Minibinder variants against bacterial methionine-tRNA ligase

The target was bacterial methionine-tRNA ligase.

Target sequence: MVTFDDFKKLDIRIGTVVSAEKVQGTDKLLALKVDFLTETRQIVAGIAETYQPEYLIGKAIPVLMNLEPRKIRGIESHGMILAVDVHGKATLLHPDRAVPSGSIVR

Starting binder sequence: GITISINPEGIRVIVVVKKPDKSPEEYAKELLPKAKEIISKYVDLSKYDIIVKLFPQKSGKLYILYRFVKKENQ

In silico complex, binder last:
Amino acid sequence: MVTFDDFKKLDIRIGTVVSAEKVQGTDKLLALKVDFLTETRQIVAGIAETYQPEYLIGKAIPVLMNLEPRKIRGIESHGMILAVDVHGKATLLHPDRAVPSGSIVR
Amino acid sequence: GITISINPEGIRVIVVVKKPDKSPEEYAKELLPKAKEIISKYVDLSKYDIIVKLFPQKSGKLYILYRFVKKENQ
Repeated sequence: MVTFDDFKKLDIRIGTVVSAEKVQGTDKLLALKVDFLTETRQIVAGIAETYQPEYLIGKAIPVLMNLEPRKIRGIESHGMILAVDVHGKATLLHPDRAVPSGSIVR
Repeated sequence: GITISINPEGIRVIVVVKKPDKSPEEYAKELLPKAKEIISKYVDLSKYDIIVKLFPQKSGKLYILYRFVKKENQ
């Protein structure tokens, strides 16, 4: 059972995708630069089979900010995109309306 | 390509230069009038400051972010 206090420990924010590129040597990974207004982060996500990099530029996405950093195929990833798993493929989530970059999700 | 994102904190124009043959700063200056032209159709530019950020990539592509931010009222 997850308590409300447990959930409040998660730092989830909306970021805007500024750049997106396929990770060389992989079919599934994109390296994203995501703007949260006060900072920009690199995030590696397994969404390349569903999304072309060009489509993602300018999109607002929810990111778990306080996930332990990981190195994926030699590339630093500082956060995780929250997405819907549809038969093993990620489908992105977006705010229903425009919100400021860096907005908190709770 | 050119992408426009409108958010409460301002307007973003993101430009991708696939095979740059000039410095990022030179491209930012060269393409700024186009970004202004696009945004001027929607807002009065005299009420906005423009912040430029450059994201050169290992692939060789250059992403340019132009942020149009409303000036504070006095």

Every structure and binding outcome described here was predicted by computation, and none was measured.

1. Changing Leu65 to Tyr, on the binder's fourth strand, was expected to reduce affinity relative to the starting design, which stayed the running best. The leucine had only grazed target Val18, and with tyrosine the binder could not be placed reliably. A larger ring with a polar hydroxyl may have fitted poorly beside that valine.

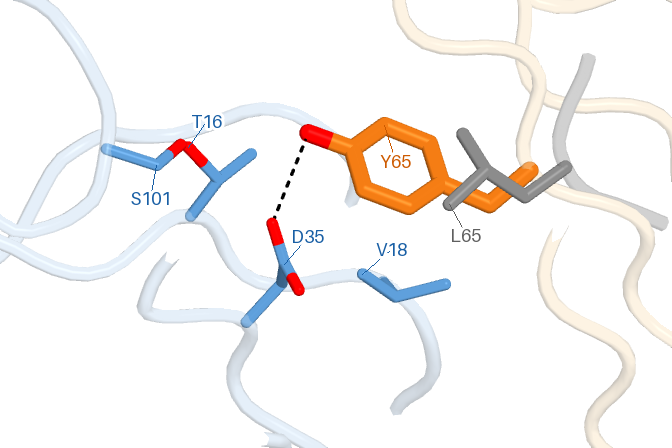
Leu65 to Tyr, with the old side chain in gray, the new one in orange, and target Thr16, Val18, Asp35 and Ser101 in blue. These views use one predicted model apiece and draw its polar contacts as dashes; a bond that most other predictions lack is treated as absent in the text.

2. On the binder's second strand, Ile14 to Lys was expected to reduce affinity and was not kept. The isoleucine had rested against target Val18 and Ile57, whereas the lysine design gave no dependable model of the complex. Covering these two hydrophobic residues with a charged side chain was probably costly, since neither could replace the water around the charge.

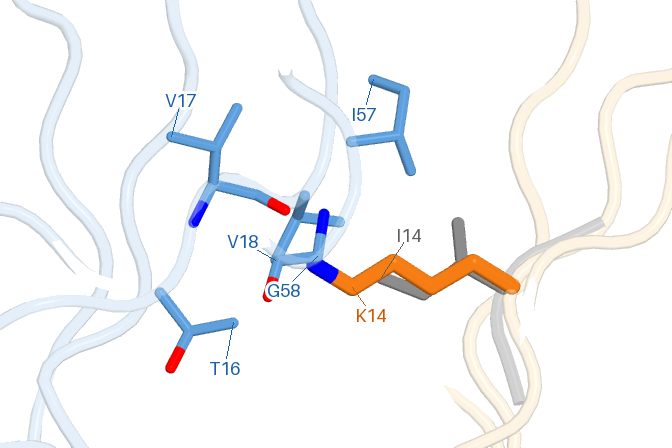
Ile14 to Lys, overlaid on the earlier design's pose, with target Thr16, Val17, Val18, Ile57 and Gly58.

3. Arg67 to Ile, on the binder's fourth strand, was expected to reduce affinity, leaving the running best as it was. The arginine had made only light contact with target Leu37, and the binder's position became uncertain with isoleucine. So faint a contact did not explain the loss, though the arginine's reach or charge may have mattered.

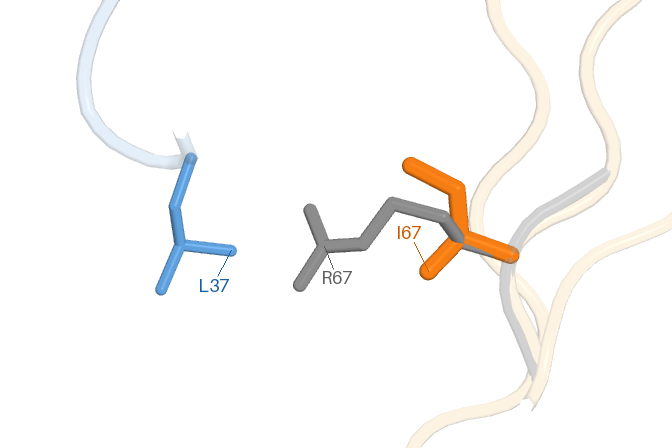
Arg67 to Ile, overlaid on the earlier design's pose, with target Leu37.

4. Reduced affinity was expected from Gln57 to Leu, on the binder's third strand, and the change was dropped. The glutamine had lain against target Glu21, but no reliable binding arrangement emerged for leucine. A branched, nonpolar side chain may have been an awkward neighbor for the acidic glutamate.

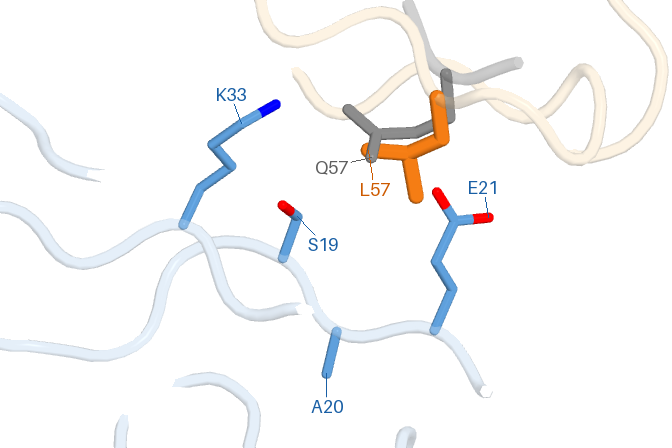
Gln57 to Leu, with target Ser19, Ala20, Glu21 and Lys33.

5. At the same binder position, Gln57 to Gly was expected to enhance affinity greatly, and this design became the running best. Glycine only brushed target Glu21, against which the glutamine had packed. Binder Val16 now met target Ile57, and binder Leu65 settled against target Val18. Meanwhile, binder Pro8 left target Val99 and Pro100, and binder Glu9 left target Leu37. Removing the side chain may have let the strands sit closer to the hydrophobic patch, at the price of some loop contacts.

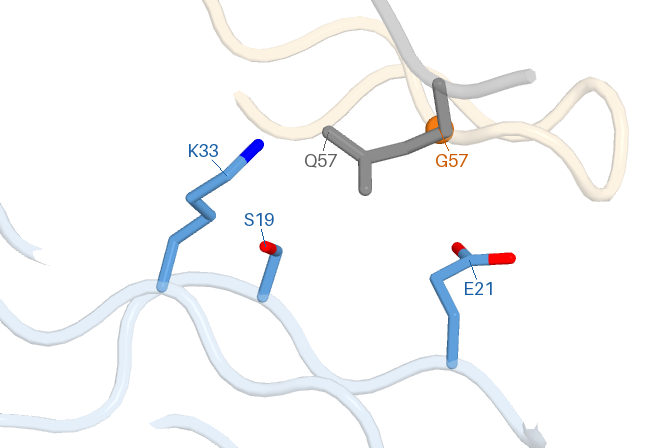
Gln57 to Gly, with target Ser19, Glu21 and Lys33.

6. Gly10 to Leu, in the loop between the binder's first two strands, was expected to leave affinity about the same, so the running best stood. Glycine had no consistent partner, while leucine packed against target Val99 and Pro100. Binder Arg12 also gained a hydrogen bond to the backbone of target Gly58. These additions brought no clear predicted benefit, for reasons the contacts did not reveal.

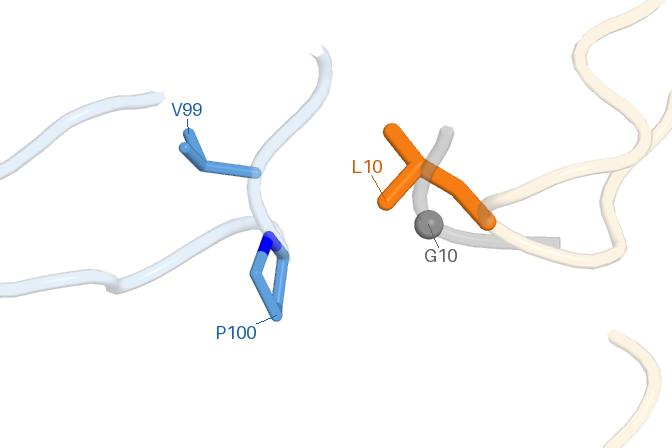
Gly10 to Leu, with target Val99 and Pro100.

7. A large reduction in affinity was expected from Ile14 to Glu, on the binder's second strand, and isoleucine was retained. Its packing against target Val18 and Ile57 gave way to a complex that could not be modelled with confidence. Together with the lysine in design 2, this suggested that the hydrophobic patch disfavored charge of either sign.

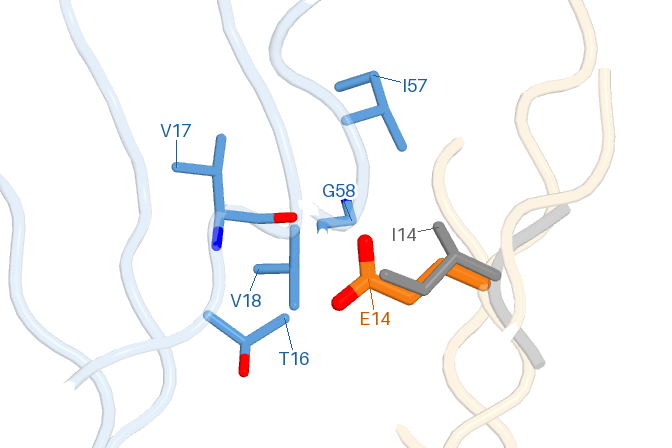
Ile14 to Glu, overlaid on the earlier design's pose, with target Thr16, Val17, Val18, Ile57 and Gly58.

8. Changing Gly57 to Lys, on the binder's third strand, was expected to reduce affinity sharply, so glycine stayed. The glycine had scarcely touched target Glu21. Although lysine could in principle pair with that glutamate, the design had no trustworthy placement. Glutamine, leucine and lysine all fared worse than glycine here, suggesting that space or backbone freedom counted for more than complementary charge.

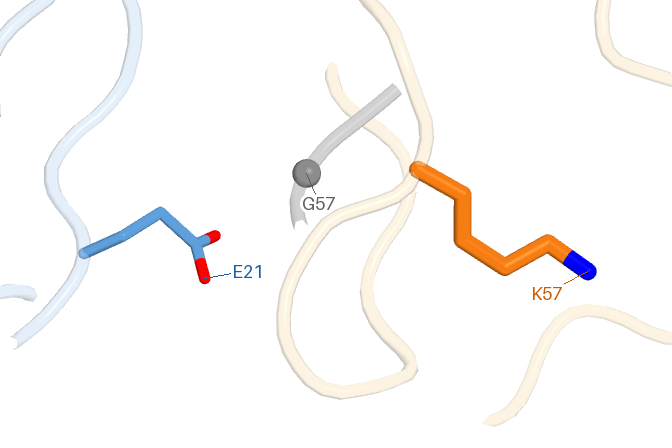
Gly57 to Lys, overlaid on the earlier design's pose, with target Glu21.

9. Phe55 to Ser, also on the binder's third strand, was expected to reduce affinity greatly and was set aside. The ring had covered target Val18, Lys33 and Thr40, whereas serine made no lasting contact. Binder Val16, Leu65 and Arg67 lost their packing against target Ile57, Val18 and Leu37, respectively, while the Pro8 and Glu9 loop contacts lost in design 5 returned. The large ring probably both filled this part of the interface and kept the neighboring strands seated.

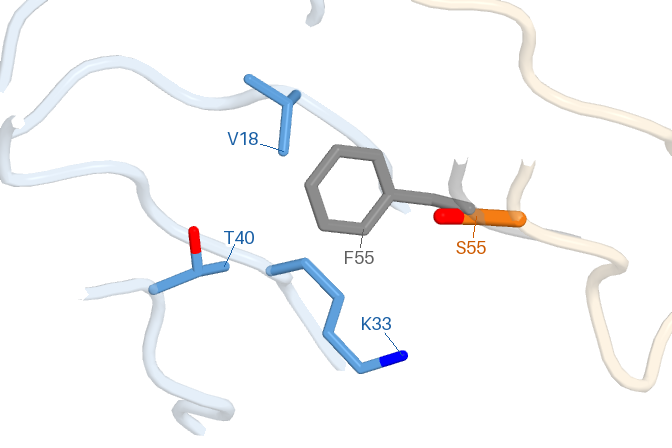
Phe55 to Ser, with target Val18, Lys33 and Thr40.

10. On the binder's second strand, Val16 to Lys was expected to reduce affinity by a wide margin and was not carried forward. The valine had leaned on target Ile57, and with lysine the prediction did not settle on a reliable complex. As at binder position 14, the likely cause was a long, charged side chain where a compact hydrophobic one had met a nonpolar surface.

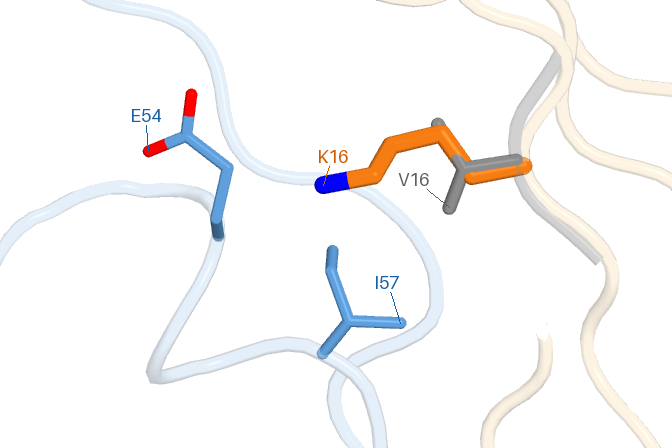
Val16 to Lys, overlaid on the earlier design's pose, with target Glu54 and Ile57.

11. Little difference in affinity was expected from Glu9 to Pro, in the loop after the binder's first strand, and the running best kept glutamate. The glutamate had packed against target Ala98, and proline lay against target Pro100 instead. One contact apparently stood in for the other, suggesting that the negative charge was not essential.

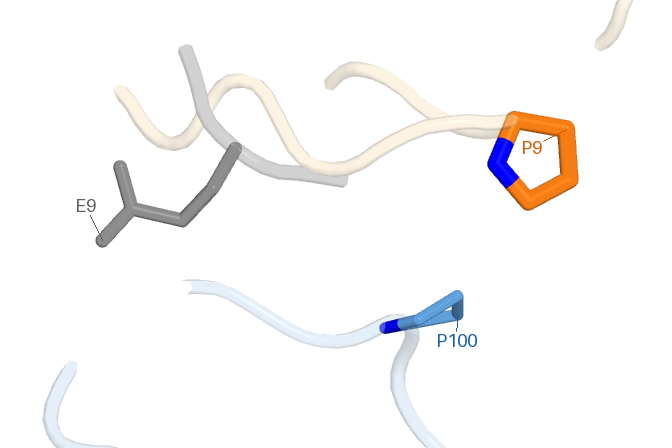
Glu9 to Pro, with the old binder overlaid on the new pose beside target Pro100.

12. Changing Arg12 to Phe, on the binder's second strand, was expected to enhance affinity, and it joined Gly57 in the running best. The arginine had packed against target Thr16 and hydrogen-bonded to target Ser101. Phenylalanine gave up that bond and lay across target Thr16 and Gly58. Binder Asn7 and Glu9 gained packing against target Ala98 and Val99, respectively, and the backbone of binder Lys58 formed a hydrogen bond to target Glu21. Binder Val16 and Arg67 lost their respective packing against target Ile57 and Leu37. A flat ring may have suited the surface left open by the target's glycine, although the wider shifts could also have contributed.

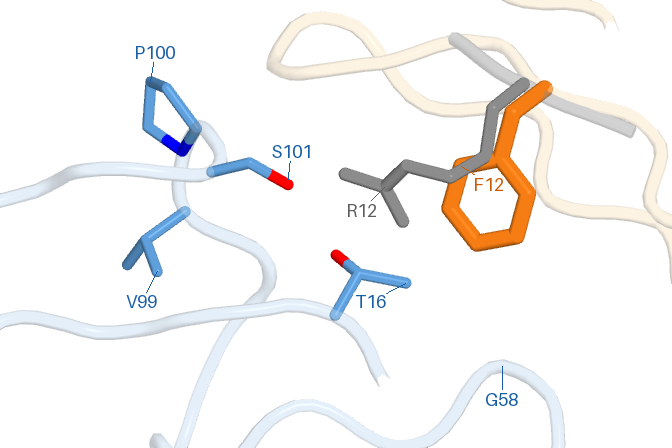
Arg12 to Phe, with target Thr16, Gly58, Val99, Pro100 and Ser101.

13. Lys58 to His, in the loop after the binder's third strand, was expected to leave affinity essentially unchanged and was not adopted. Histidine preserved the hydrogen bond from the binder's backbone to target Glu21. It also packed against that glutamate, made a further hydrogen bond to it, and bonded to the backbone of target Lys22. These polar contacts may have done little more than replace bonds to water.

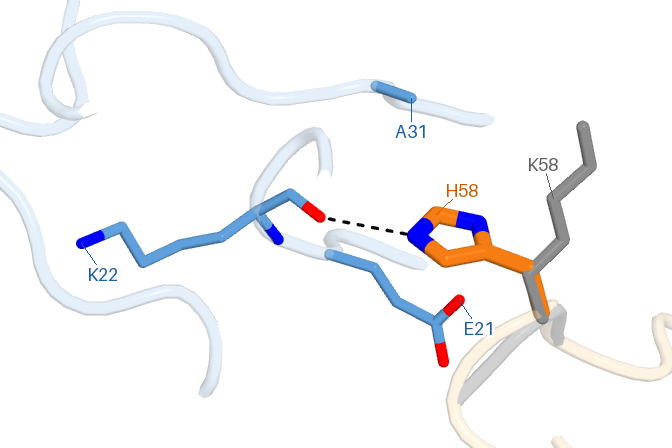
Lys58 to His, with target Glu21, Lys22 and Ala31.

14. On the binder's fourth strand, Arg67 to Met was expected to reduce affinity greatly, so arginine remained. In the running best it formed a salt bridge with target Asp35 and a hydrogen bond to target Ser101. Methionine offered only packing against target Asp35 and Leu37, and binder Glu9 lost its contact with target Ala98. With isoleucine also unfavorable in design 3, this position appeared to need a long, positively charged side chain near the aspartate.

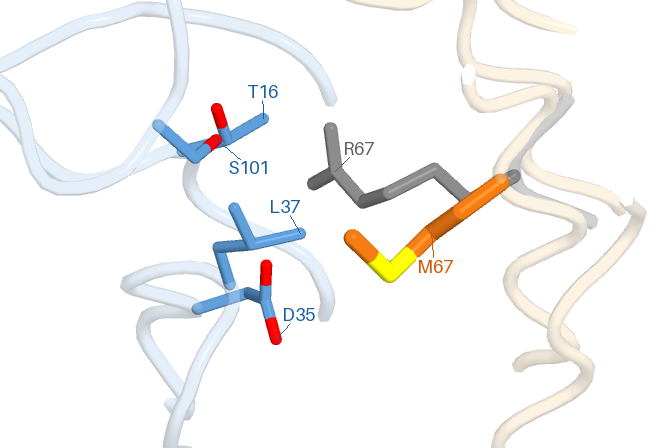
Arg67 to Met, with target Thr16, Asp35, Leu37 and Ser101.

15. Gly10 to Leu, the binder loop change from design 6 now made alongside Phe12, was expected to enhance affinity and entered the running best. Glycine had again lacked a steady partner, and leucine only skimmed target Thr16, Ala98, Val99 and Ser101. Binder Lys53 gained packing against target Asp35, while binder Glu9 lost it against target Ala98. These contacts did not clearly explain the gain, but the contrast with design 6 suggested that the leucine's value depended on the residue at binder position 12.

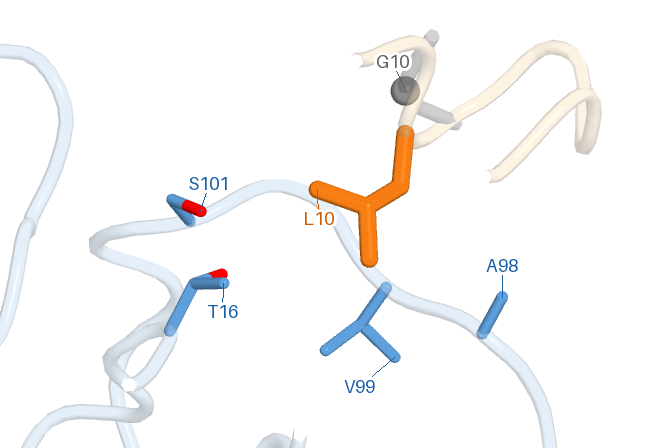
Gly10 to Leu, with target Thr16, Ala98, Val99 and Ser101.

16. In the same binder loop, Asn7 to Phe was expected to reduce affinity and was not kept. Both side chains packed against target Ala98, so the larger ring found no new partner, and binder Lys53 lost its packing against target Asp35. The added bulk may have disturbed the loop or shifted the binder on the target.

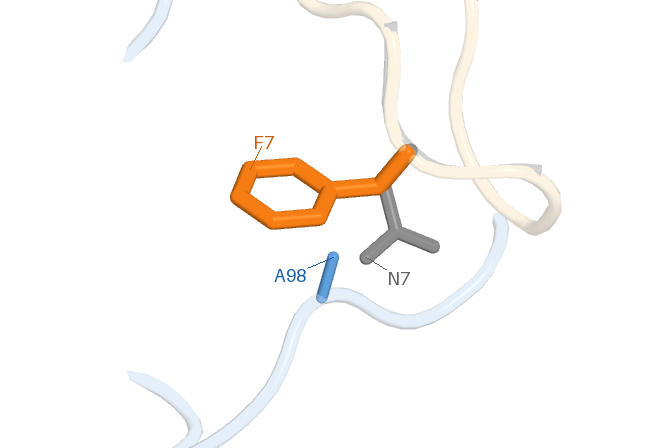
Asn7 to Phe, with target Ala98.

The best design overall was design 15, which carried Gly10 to Leu, Arg12 to Phe and Gln57 to Gly. Together these changes were expected to enhance affinity greatly over the starting design, and the interface was predicted with confidence.

Final binder sequence: GITISINPELIFVIVVVKKPDKSPEEYAKELLPKAKEIISKYVDLSKYDIIVKLFPGKSGKLYILYRFVKKENQ

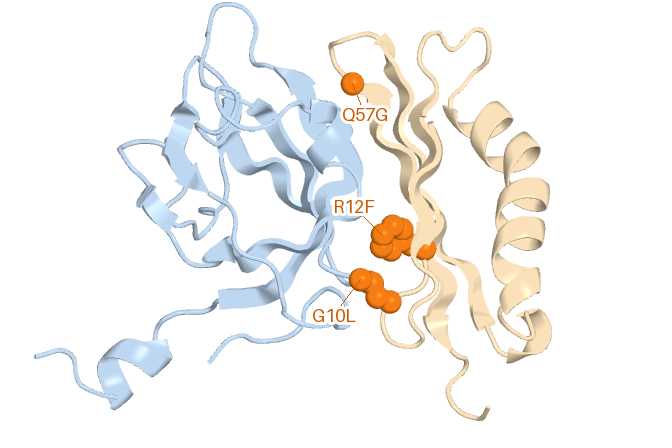
The whole final complex, with the target in pale blue, the binder in pale orange, and side chains that differ from the start as orange spheres.

The predictions favored a binder that covered target Val18 and Ile57 with hydrophobic side chains. Binder Ile14 and the aromatic Phe55 were central, supported by Leu65, and valine was preferred to lysine at position 16. Around this patch, they favored binder Phe12 over target Thr16 and Gly58, leucine at binder position 10 once Phe12 was present, and binder Arg67 paired with target Asp35 and Ser101. Near target Glu21, glycine did best at binder position 57, with binder Lys58, Ser59 and Tyr63 supplying hydrogen bonds to the glutamate. Binder Thr3 and Tyr63 also packed against the patch, and binder Lys53 and Lys61 formed salt bridges with target Asp35 and Glu54, respectively, though these positions were never varied.

On the binder, the predictions disfavored charge at position 14, a small polar residue at 55, larger side chains at 57, nonpolar replacements at 67, and the aromatic rings tried at 7 and 65. Extra loop contacts alone did not reliably enhance predicted affinity.